A proline in a helical stretch of the DUF2796 domain-containing protein from Rudaea sp. lay amid the site addressed by this 124-residue nanobody, with alanines nearby and charged side chains farther out. Every structure and outcome described here was predicted by computation, and none was measured.

Target sequence: MQHSAFADSARLSCGLRCVLLLLAATLSNSVHAQIQRQHGAHVHGEATLNLALDASQLTLTLEAPGMSFAGFEHAPRDGGERKTLDDTIAALKAPAGWLVLPPAAGCKLDEAKVTPHGFGGTYTAEQGGDAHGAHSDFDAAYRFTCATPAALRALDLRLFERFPSLHKLRINLVLPERQDSVTLVPGDTRVTLSP

Starting nanobody: QVQLQESGGGLVQTGGSLRLSCKASGRTGGLLSMAWSRQAPGKQREFVASIFWDDDATYYSGSVKGRFTVSRDNAKETVYLQMNDLKPEDSAVYYCAADVLDRYSGGFRPEAYWGRGTQVTVSS

Predicted complex (target, then binder):
């Protein structure tokens, strides 16, 4: 009779603690997700590409450290560095030079915006002392409208060929039925978008 | 190097039909898909239809769906566009495009190629 009462009390106490732990775990996961969404890495030789497909809209945002793309992170000090920076900005503004989309999907580029930061002078989107600390980088944003987004089964990226200082590209995918993260290294080009 | 040659364009009356063809030659790897696009004077190029080589999946723009049919002949490496019930707004230069798995150092990768186009004119 005492063993039965003891077991019932222990089971009830354990059940209540398991429920509380499950609730706490769910709340912790929500907080971690919000913190991770705001996290951005600035690692030399690396970059992050965020890729989203929603209905007919394909959007790409590239977080591009200056070291990974231009090979330096300061205002250009001579004509050679100025030319390199100008060429980098021009290449990023023209995604057809490094992004291959299948014609079967009928994608058109609607917008390409490249914003250099921390390169000083006429290169910064914000003038004067609004430079971002000791880092220099590019933010690039691209928007495509695709006539048949279901035919966008894959795309190819040629960033490593164009930017020799880039050694790693992390790609975050947000697709209608898939969320994923893929890492490319030199020699890789293909990003699969089908489930 | 891949070359795309369109043919079958011409002048046709409203309500008429035309069949375009596009032959792919010179490829070093697999043909992944082919597409038709068109450009009318003063307008941007627009997607018309596409077909995948592996599973014959087809896609159409809303403006041509039900009137146009894309098909292929694998042995001839040719894609066709059957255009029925033609309207004056279908008048354009029609371009063929291909997504081809092409040779590069270390293997194969997709490349996009475009033909020179063929004129379609639909008279009232």
């Amino acid at each position: 009779m005492q063993h039965s009462a003891f077991a019932d009390s222990a089971r009830l106490s354990c059940g209540l603690r398991c429920v509380l732990l499950l609730l706490a775990a769910t709340l912790s996961n929500s907080v971690h997700a919000q913190i991770q969404r705001q996290h951005g890495a600035h690692v030399h030789g690396e970059a992050t590409l965020n890729l989203a497909l929603d209905a007919s809209q394909l959007t790409l945002t590239l977080e591009a450290p200056g070291m990974s793309f231009a090979g330096f992170e300061h205002a250009p000090r001579d004509g050679g560095e100025r030319k390199t920076l100008d060429d980098t900005i021009a290449a990023l503004k023209a995604p057809a030079g490094w992004l291959v989309l299948p014609p079967a999907a009928g994608c058109k580029l609607d917008e390409a915006k490249v914003t250099p930061h921390g390169f000083g002078g006429t290169y910064t989107a914000e003038q004067g002392g609004d430079a971002h600390g000791a880092h220099s980088d590019f933010d690039a944003a691209y928007r495509f409208t695709c006539a048949t987004p279901a035919a966008l089964r894959a795309l190819d990226l040629r960033l490593f060929e164009r930017f020799p200082s880039l050694h790693k590209l992390r790609i975050n995918l947000v697709l209608p039925e898939r969320q994923d993260s893929v890492t490319l290294v030199p020699g890789d080009t293909r990003v699969t978008l089908s489930p | 190097q891949v070359q795309l040659q369109e043919s079958g364009g011409g002048l046709v009356q409203t309500g008429g039909s035309l069949r375009l063809s596009c032959k792919a030659s010179g490829r070093t790897g697999g043909l992944l898909s082919m597409a038709w696009s068109r450009q009318a004077p003063g307008k941007q190029r627009e997607f018309v239809a596409s077909i995948f080589w592996d599973d014959d999946a087809t896609y159409y723009s809303g403006s041509v769906k039900g009137r146009f049919t894309v098909s292929r002949d694998n042995a001839k490496e040719t894609v066709y566009l059957q255009m029925n019930d033609l309207k004056p707004e279908d008048s354009a230069v029609y371009y063929c495009a291909a997504d081809v798995l092409d040779r590069y150092s270390g293997g194969f990768r997709p490349e996009a190629y475009w033909g020179r186009g063929t004129q379609v004119t639909v008279s009232s």

Residues are numbered sequentially along each chain, without an antibody numbering scheme. In the starting model, binder residues A35, A97, A112 and W114 surrounded that proline, target P103. Framework F47 and the CDR2 loop covered the area around target A104, T148 and A151, while CDR3 reached toward target D156, R158 and E161. Each round altered the incumbent, meaning the best design up to that point.

The first round made the change P110->N in CDR3, and the modeled complex suggested tighter binding than in the starting design. The proline had rested against target D156 and made a backbone hydrogen bond to R158. Asparagine kept that bond, added a backbone bond to D156 and also hydrogen-bonded to target R190. Proline lacks both a backbone NH and a polar side chain, so supplying them probably suited this charged patch. The variant became the incumbent.

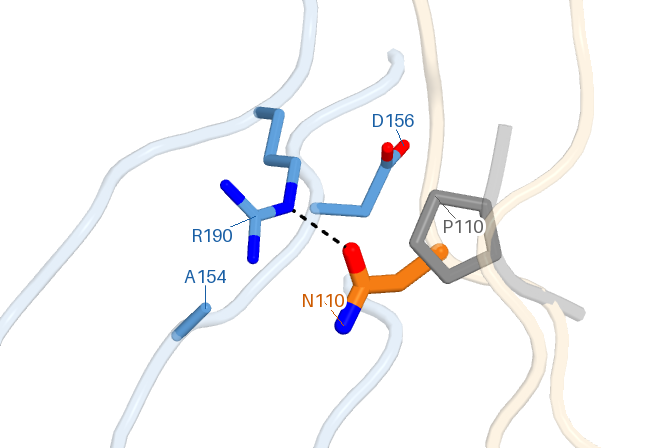
P110->N beside target A154, D156 and R190, with the old side chain in gray, the new one in orange and target residues in blue. Here and below, any dashes link polar atoms that lie close in one sampled model; the text counts only contacts that most of the models share.

The D99->E variant, modeled with the target, was seemingly a stronger binder than the incumbent. This CDR3 residue lay against target P102 both before and after, while binder N110 newly settled against target R190. Glutamate carries the same charge with one more methylene, which may have let the loop sit better, although its own contacts did not explain the gain. The change was kept alongside N110.

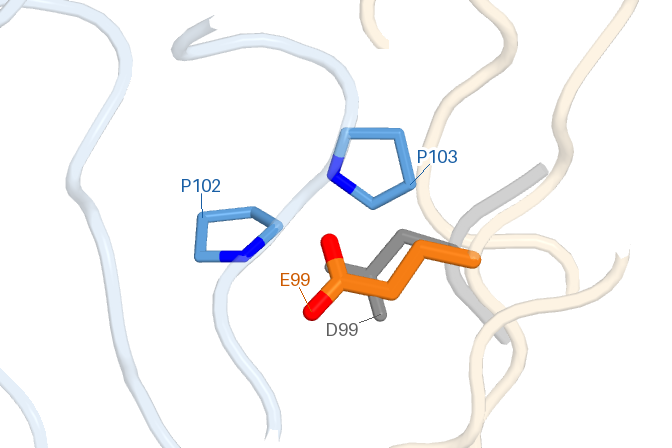
D99->E next to target P102 and P103.

With S33->Y, F52->D and Y59->L introduced together, predicted affinity fell sharply, and the binder could not be placed reliably. In the incumbent, S33 of CDR1 had grazed target A104, while the CDR2 rings of F52 and Y59 had covered A104, T148, A150, A151 and R153 between them. Removing both rings from a largely nonpolar surface was plausibly costly, but this round could not apportion blame.

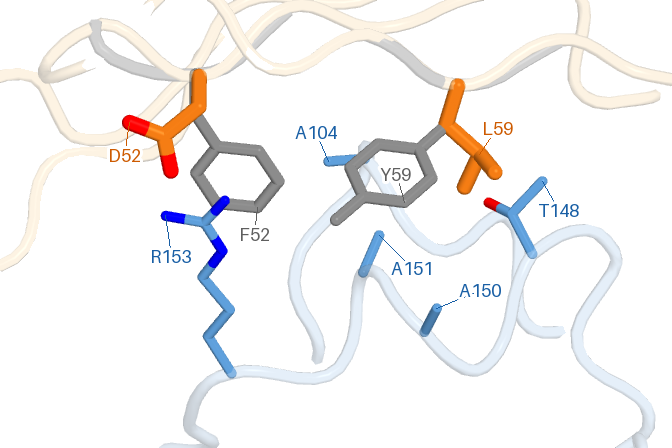
Y59->L and F52->D laid onto the incumbent's pose, with target A104, T148, A150, A151 and R153.

Carrying S50->D in CDR2, the binder was predicted to hold the target far more loosely. The serine had sat against target A104 and hydrogen-bonded to its backbone, whereas the variant had no dependable docking geometry. Aspartate probably brought extra bulk and an uncompensated charge into a snug spot.

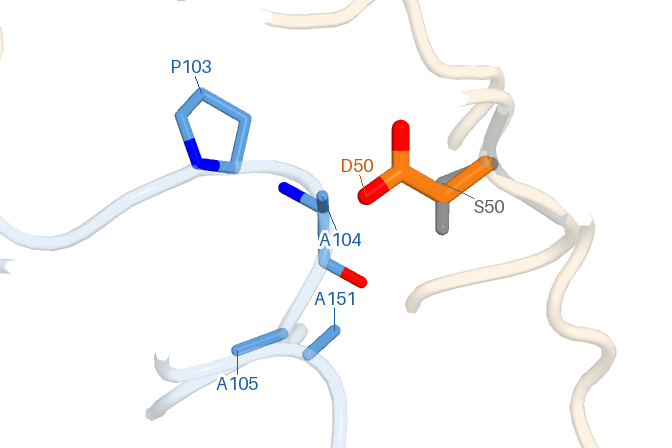
S50->D overlaid on the incumbent's pose, near target P103, A104, A105 and A151.

Modeling suggested that S33->E greatly loosened binding relative to the incumbent. Where serine had only brushed target A104, glutamate touched and hydrogen-bonded to target H39, with the binder in a different pose. The long, charged side chain may not have fitted the original arrangement. A new hydrogen bond means little if the rest of the interface has to move.

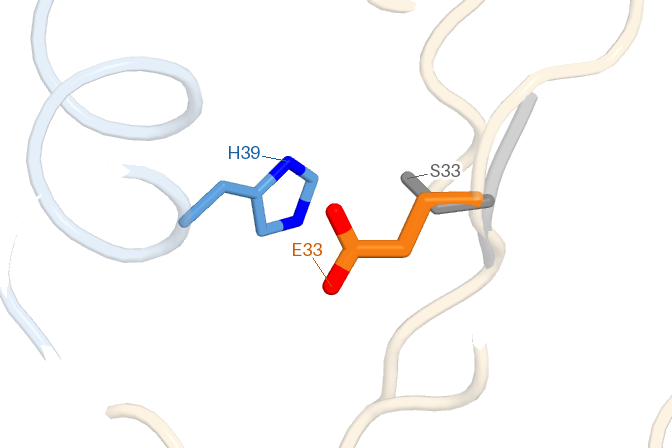
S33->E beside target H39, with the incumbent laid onto the variant's pose.

The D56->G variant appeared no different as a binder in the model. Neither aspartate nor glycine at this CDR2 position made lasting contact with the target, which probably explains why deleting the side chain mattered so little. The incumbent kept D56.

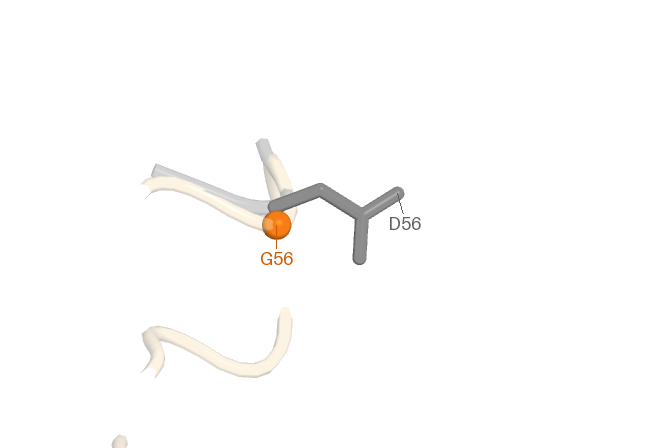
D56->G, with no target residue close enough to be drawn.

Once S33->L was in place, computed affinity dropped steeply. The serine's light touch on target A104 gave way to a complex with no trustworthy pose. Since both a charged and a nonpolar replacement had fared badly on their own, size was the likelier problem. A residue with little contact does not necessarily have room to grow.

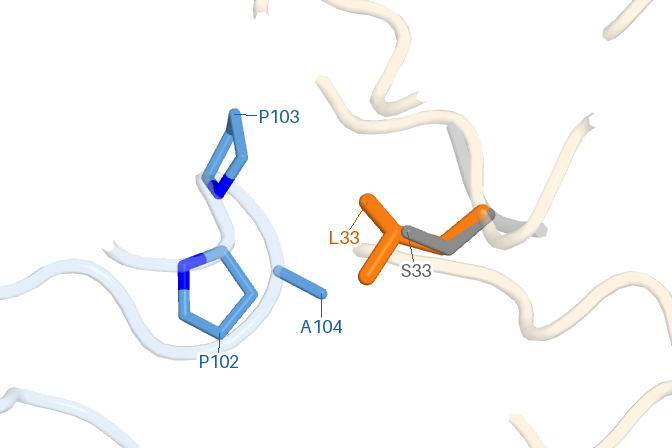
S33->L laid onto the incumbent's pose, near target P102, P103 and A104.

With F52->V, the nanobody was expected to bind more loosely than the incumbent. Phenylalanine had spanned target A104, A151 and R153, but valine reached only R153. Elsewhere, binder Y59 gained a hydrogen bond to R153, and binder Y104 traded its bond to the backbone of target G187 for one to E161. These apparently did not make up for uncovering the alanines.

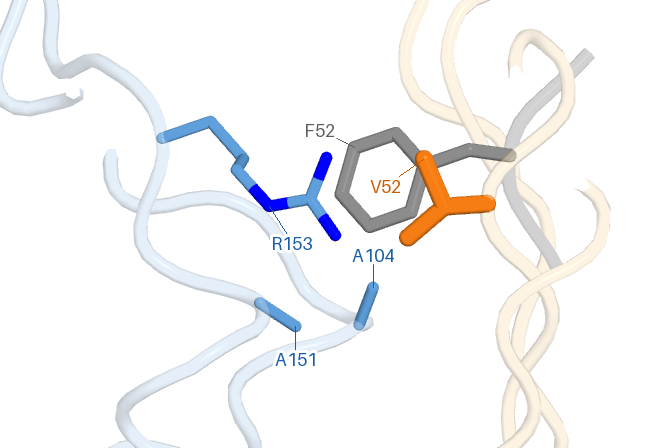
F52->V with target A104, A151 and R153.

The modeled complex indicated that R109->N, in CDR3, weakened binding. Arginine had formed a salt bridge with target E161 and lain against R158 despite their like charges. Asparagine only skimmed these residues, D156 and T189. Binder F108 and N110 gained hydrogen bonds to T189 and D156 respectively, but N110 stopped resting on R190, binder Y104 lost its bond to G187, and binder E99 came near the like-charged D156. The salt bridge seemed worth more than any relief from repulsion by R158.

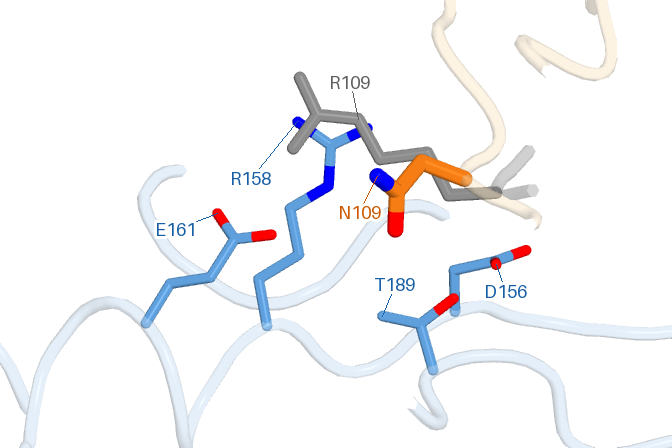
R109->N among target D156, R158, E161 and T189.

The variant combining A35->G, Y59->F and Y104->D was, in the model, a much weaker binder, with no reliable placement. It removed the CDR1 methyl group that touched target P103, the hydroxyl of the CDR2 ring over T148, A150 and A151, and the CDR3 tyrosine that bonded to G187. The result alone could not show which loss mattered.

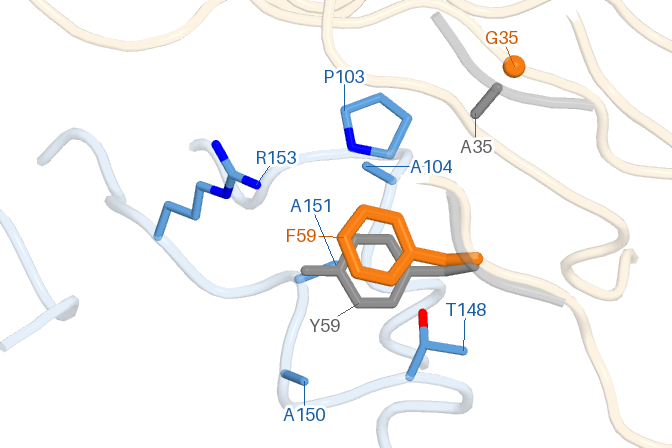
Y59->F and A35->G overlaid on the incumbent's pose, with target P103, A104, T148, A150, A151 and R153.

With A97->Y introduced at the base of CDR3, predicted affinity fell a long way. The alanine had fitted directly against target P103, and the tyrosine variant yielded no convincing complex. Aromatic rings often stack well on proline, but here the ring probably took up space that the proline itself needed.

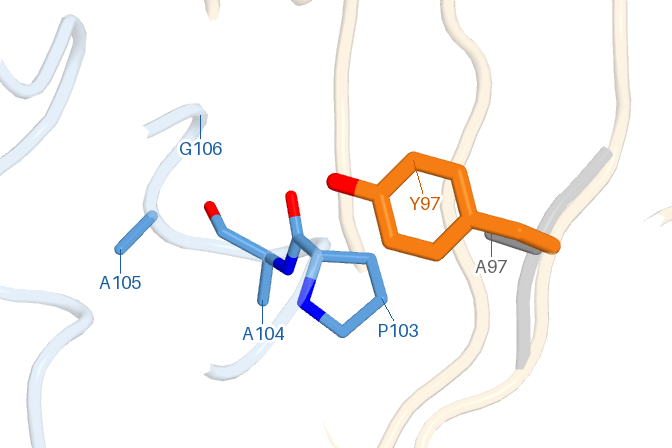
A97->Y laid onto the incumbent's pose, near target P103, A104, A105 and G106.

Given Y104->D alone, the nanobody was predicted to bind much like the incumbent, which stayed in place. The tyrosine's hydrogen bond to the backbone of target G187 disappeared, and aspartate found no steady partner. That bond therefore looked dispensable, and the earlier three-change loss more likely involved A35->G, Y59->F or the combination.

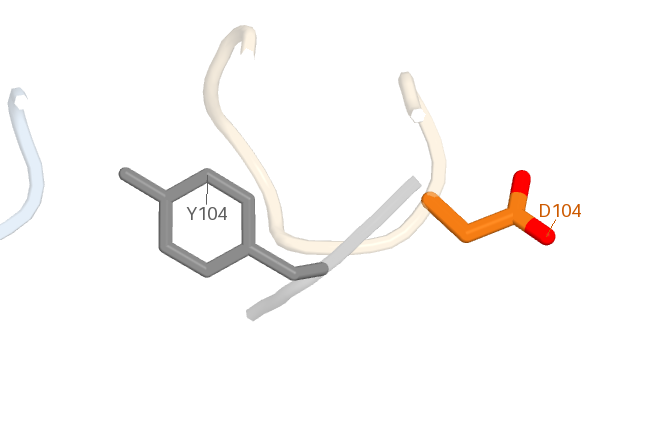
Y104->D with the incumbent laid onto the variant's pose and no target residue near enough to draw.

The model suggested that R109->I loosened binding markedly. Isoleucine lay against target R158 and T189 but could not replace the salt bridge to E161. As with asparagine, binder E99 approached target D156, and N110 gained a hydrogen bond to D156 while losing its close fit against R190. Both neutral replacements pointed to the value of a long, positive side chain, and a nonpolar one may have been especially ill suited to these charged surroundings.

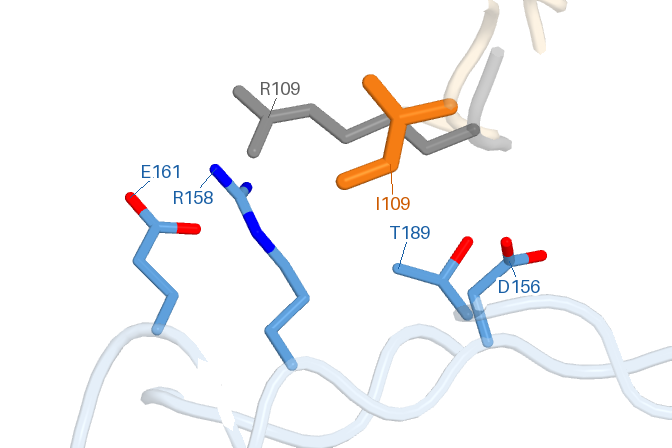
R109->I among target D156, R158, E161 and T189.

The S50->A variant, modeled in the complex, was seemingly about as good a binder as the incumbent, and S50 was retained. Alanine lost the hydrogen bond to the backbone of target A104 but still nestled against that residue. Set beside the aspartate result, this implied that being small and uncharged mattered more than the hydroxyl.

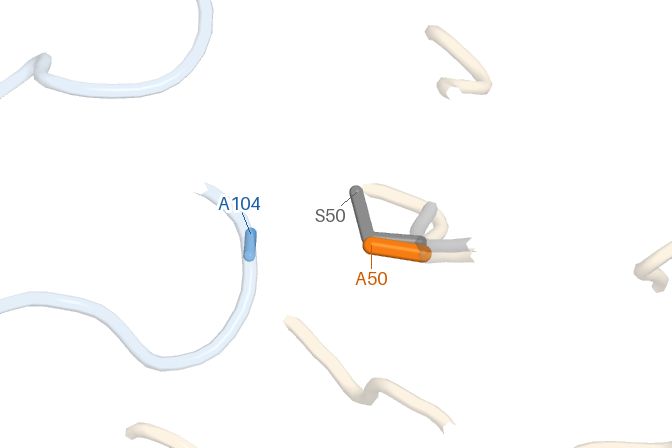
S50->A against target A104.

With only Y59->L introduced, computed affinity fell heavily. Tyrosine had stretched across target T148, A150 and A151, while the leucine variant could not be docked with confidence. A branched side chain probably could not reproduce the reach and flat face of tyrosine. This change was thus enough to cause a loss like that of the earlier trio containing it, though that did not clear its two companions.

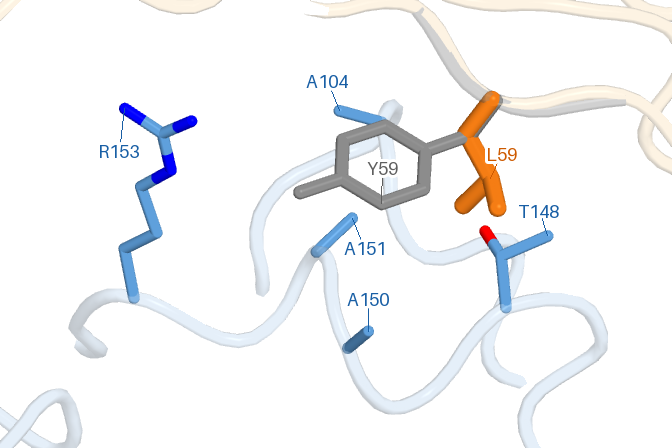
Y59->L overlaid on the incumbent's pose, with target A104, T148, A150, A151 and R153.

Bearing D102->F, N110->S and A112->N, all in CDR3, the nanobody was predicted to bind more tightly. Binder position 102 had no steady target contact before or after. S110 preserved the backbone bonds to target D156 and R158 and the hydrogen bond to R190, and added another to D156, although it lay less closely against D156 and R190 than asparagine had. N112 stayed against target P103 and gained a hydrogen bond to the backbone of target L101.

Around them, binder E99 formed a salt bridge with target R190, the binder's own L101 leaned on R190, and binder F108 made a backbone bond to T189, while binder Y104 lost its bond to G187. The richer polar network plausibly drove the gain, but no single change could be credited. All three were carried forward with E99 in the new incumbent.

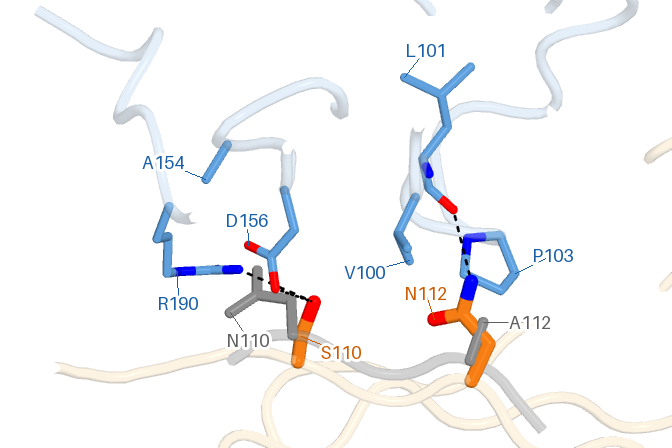
N110->S and A112->N with target V100, L101, P103, A154, D156 and R190.

Modeling indicated that S50->T, A57->V and R109->E together greatly weakened binding, leaving no credible pose. The first two enlarged CDR2 residues, one seated against target A104 and one just grazing R153. The third put a negative charge where arginine had paired with target E161. Charge reversal was a natural suspect given the other results at 109, but it was not isolated.

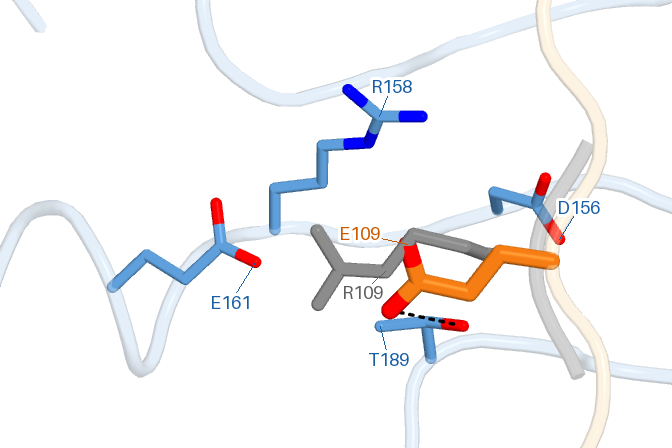
R109->E near target D156, R158, E161 and T189.

The variant with D54->Y, Y59->M and F108->L appeared a far weaker binder in the model, and its position on the target was uncertain. In the incumbent, D54 had formed a salt bridge with target R153, Y59 had covered T148, A150 and A151, and F108 had bonded to T189 through its backbone. Losing the ring at 59 fitted the leucine result, though the other changes could also have contributed.

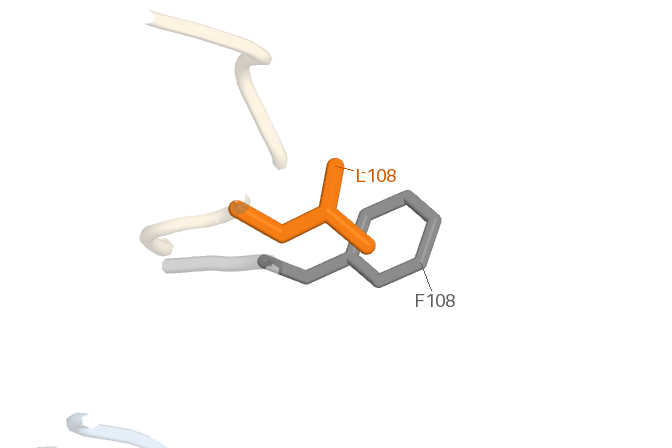
F108->L laid onto the incumbent's pose, with no target residue close enough to be drawn.

The best design overall was the incumbent carrying D99->E, D102->F, P110->S and A112->N relative to the start. It had a confidently modeled interface and was predicted to bind far better than the starting nanobody.

Final sequence: QVQLQESGGGLVQTGGSLRLSCKASGRTGGLLSMAWSRQAPGKQREFVASIFWDDDATYYSGSVKGRFTVSRDNAKETVYLQMNDLKPEDSAVYYCAAEVLFRYSGGFRSENYWGRGTQVTVSS

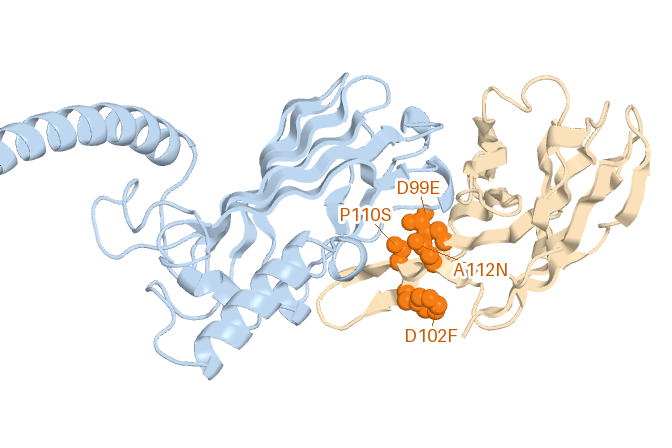
The final complex, with the target in pale blue, the binder in pale orange and the side chains that differ from the start as orange spheres.

Around target P103 and A104, the predictions favored small binder residues: serine at 33, serine or alanine at 50 and alanine at 97, with A35 retained but never varied alone. Over the neighboring alanine-rich surface they favored the broad rings of F52 and Y59. Framework F47 and W114, the backbone bond from R45 to target K108, and the salt bridges from D54 and D55 to R153 and from E111 to R158 remained in the final interface, though none was tested individually.

On the charged side of the site, the predictions favored arginine at 109 facing target E161, glutamate at 99 near R190, and a compact polar residue at 110 able to hydrogen-bond with D156, R158 and R190. N112 and F102 were supported only as a set with S110, while binder positions 56 and 104 tolerated the replacements tried. The models argued against adding bulk at 33 or 97, placing an acid at 50, swapping the rings at 52 or 59 for aliphatic side chains, and giving up the positive charge at 109.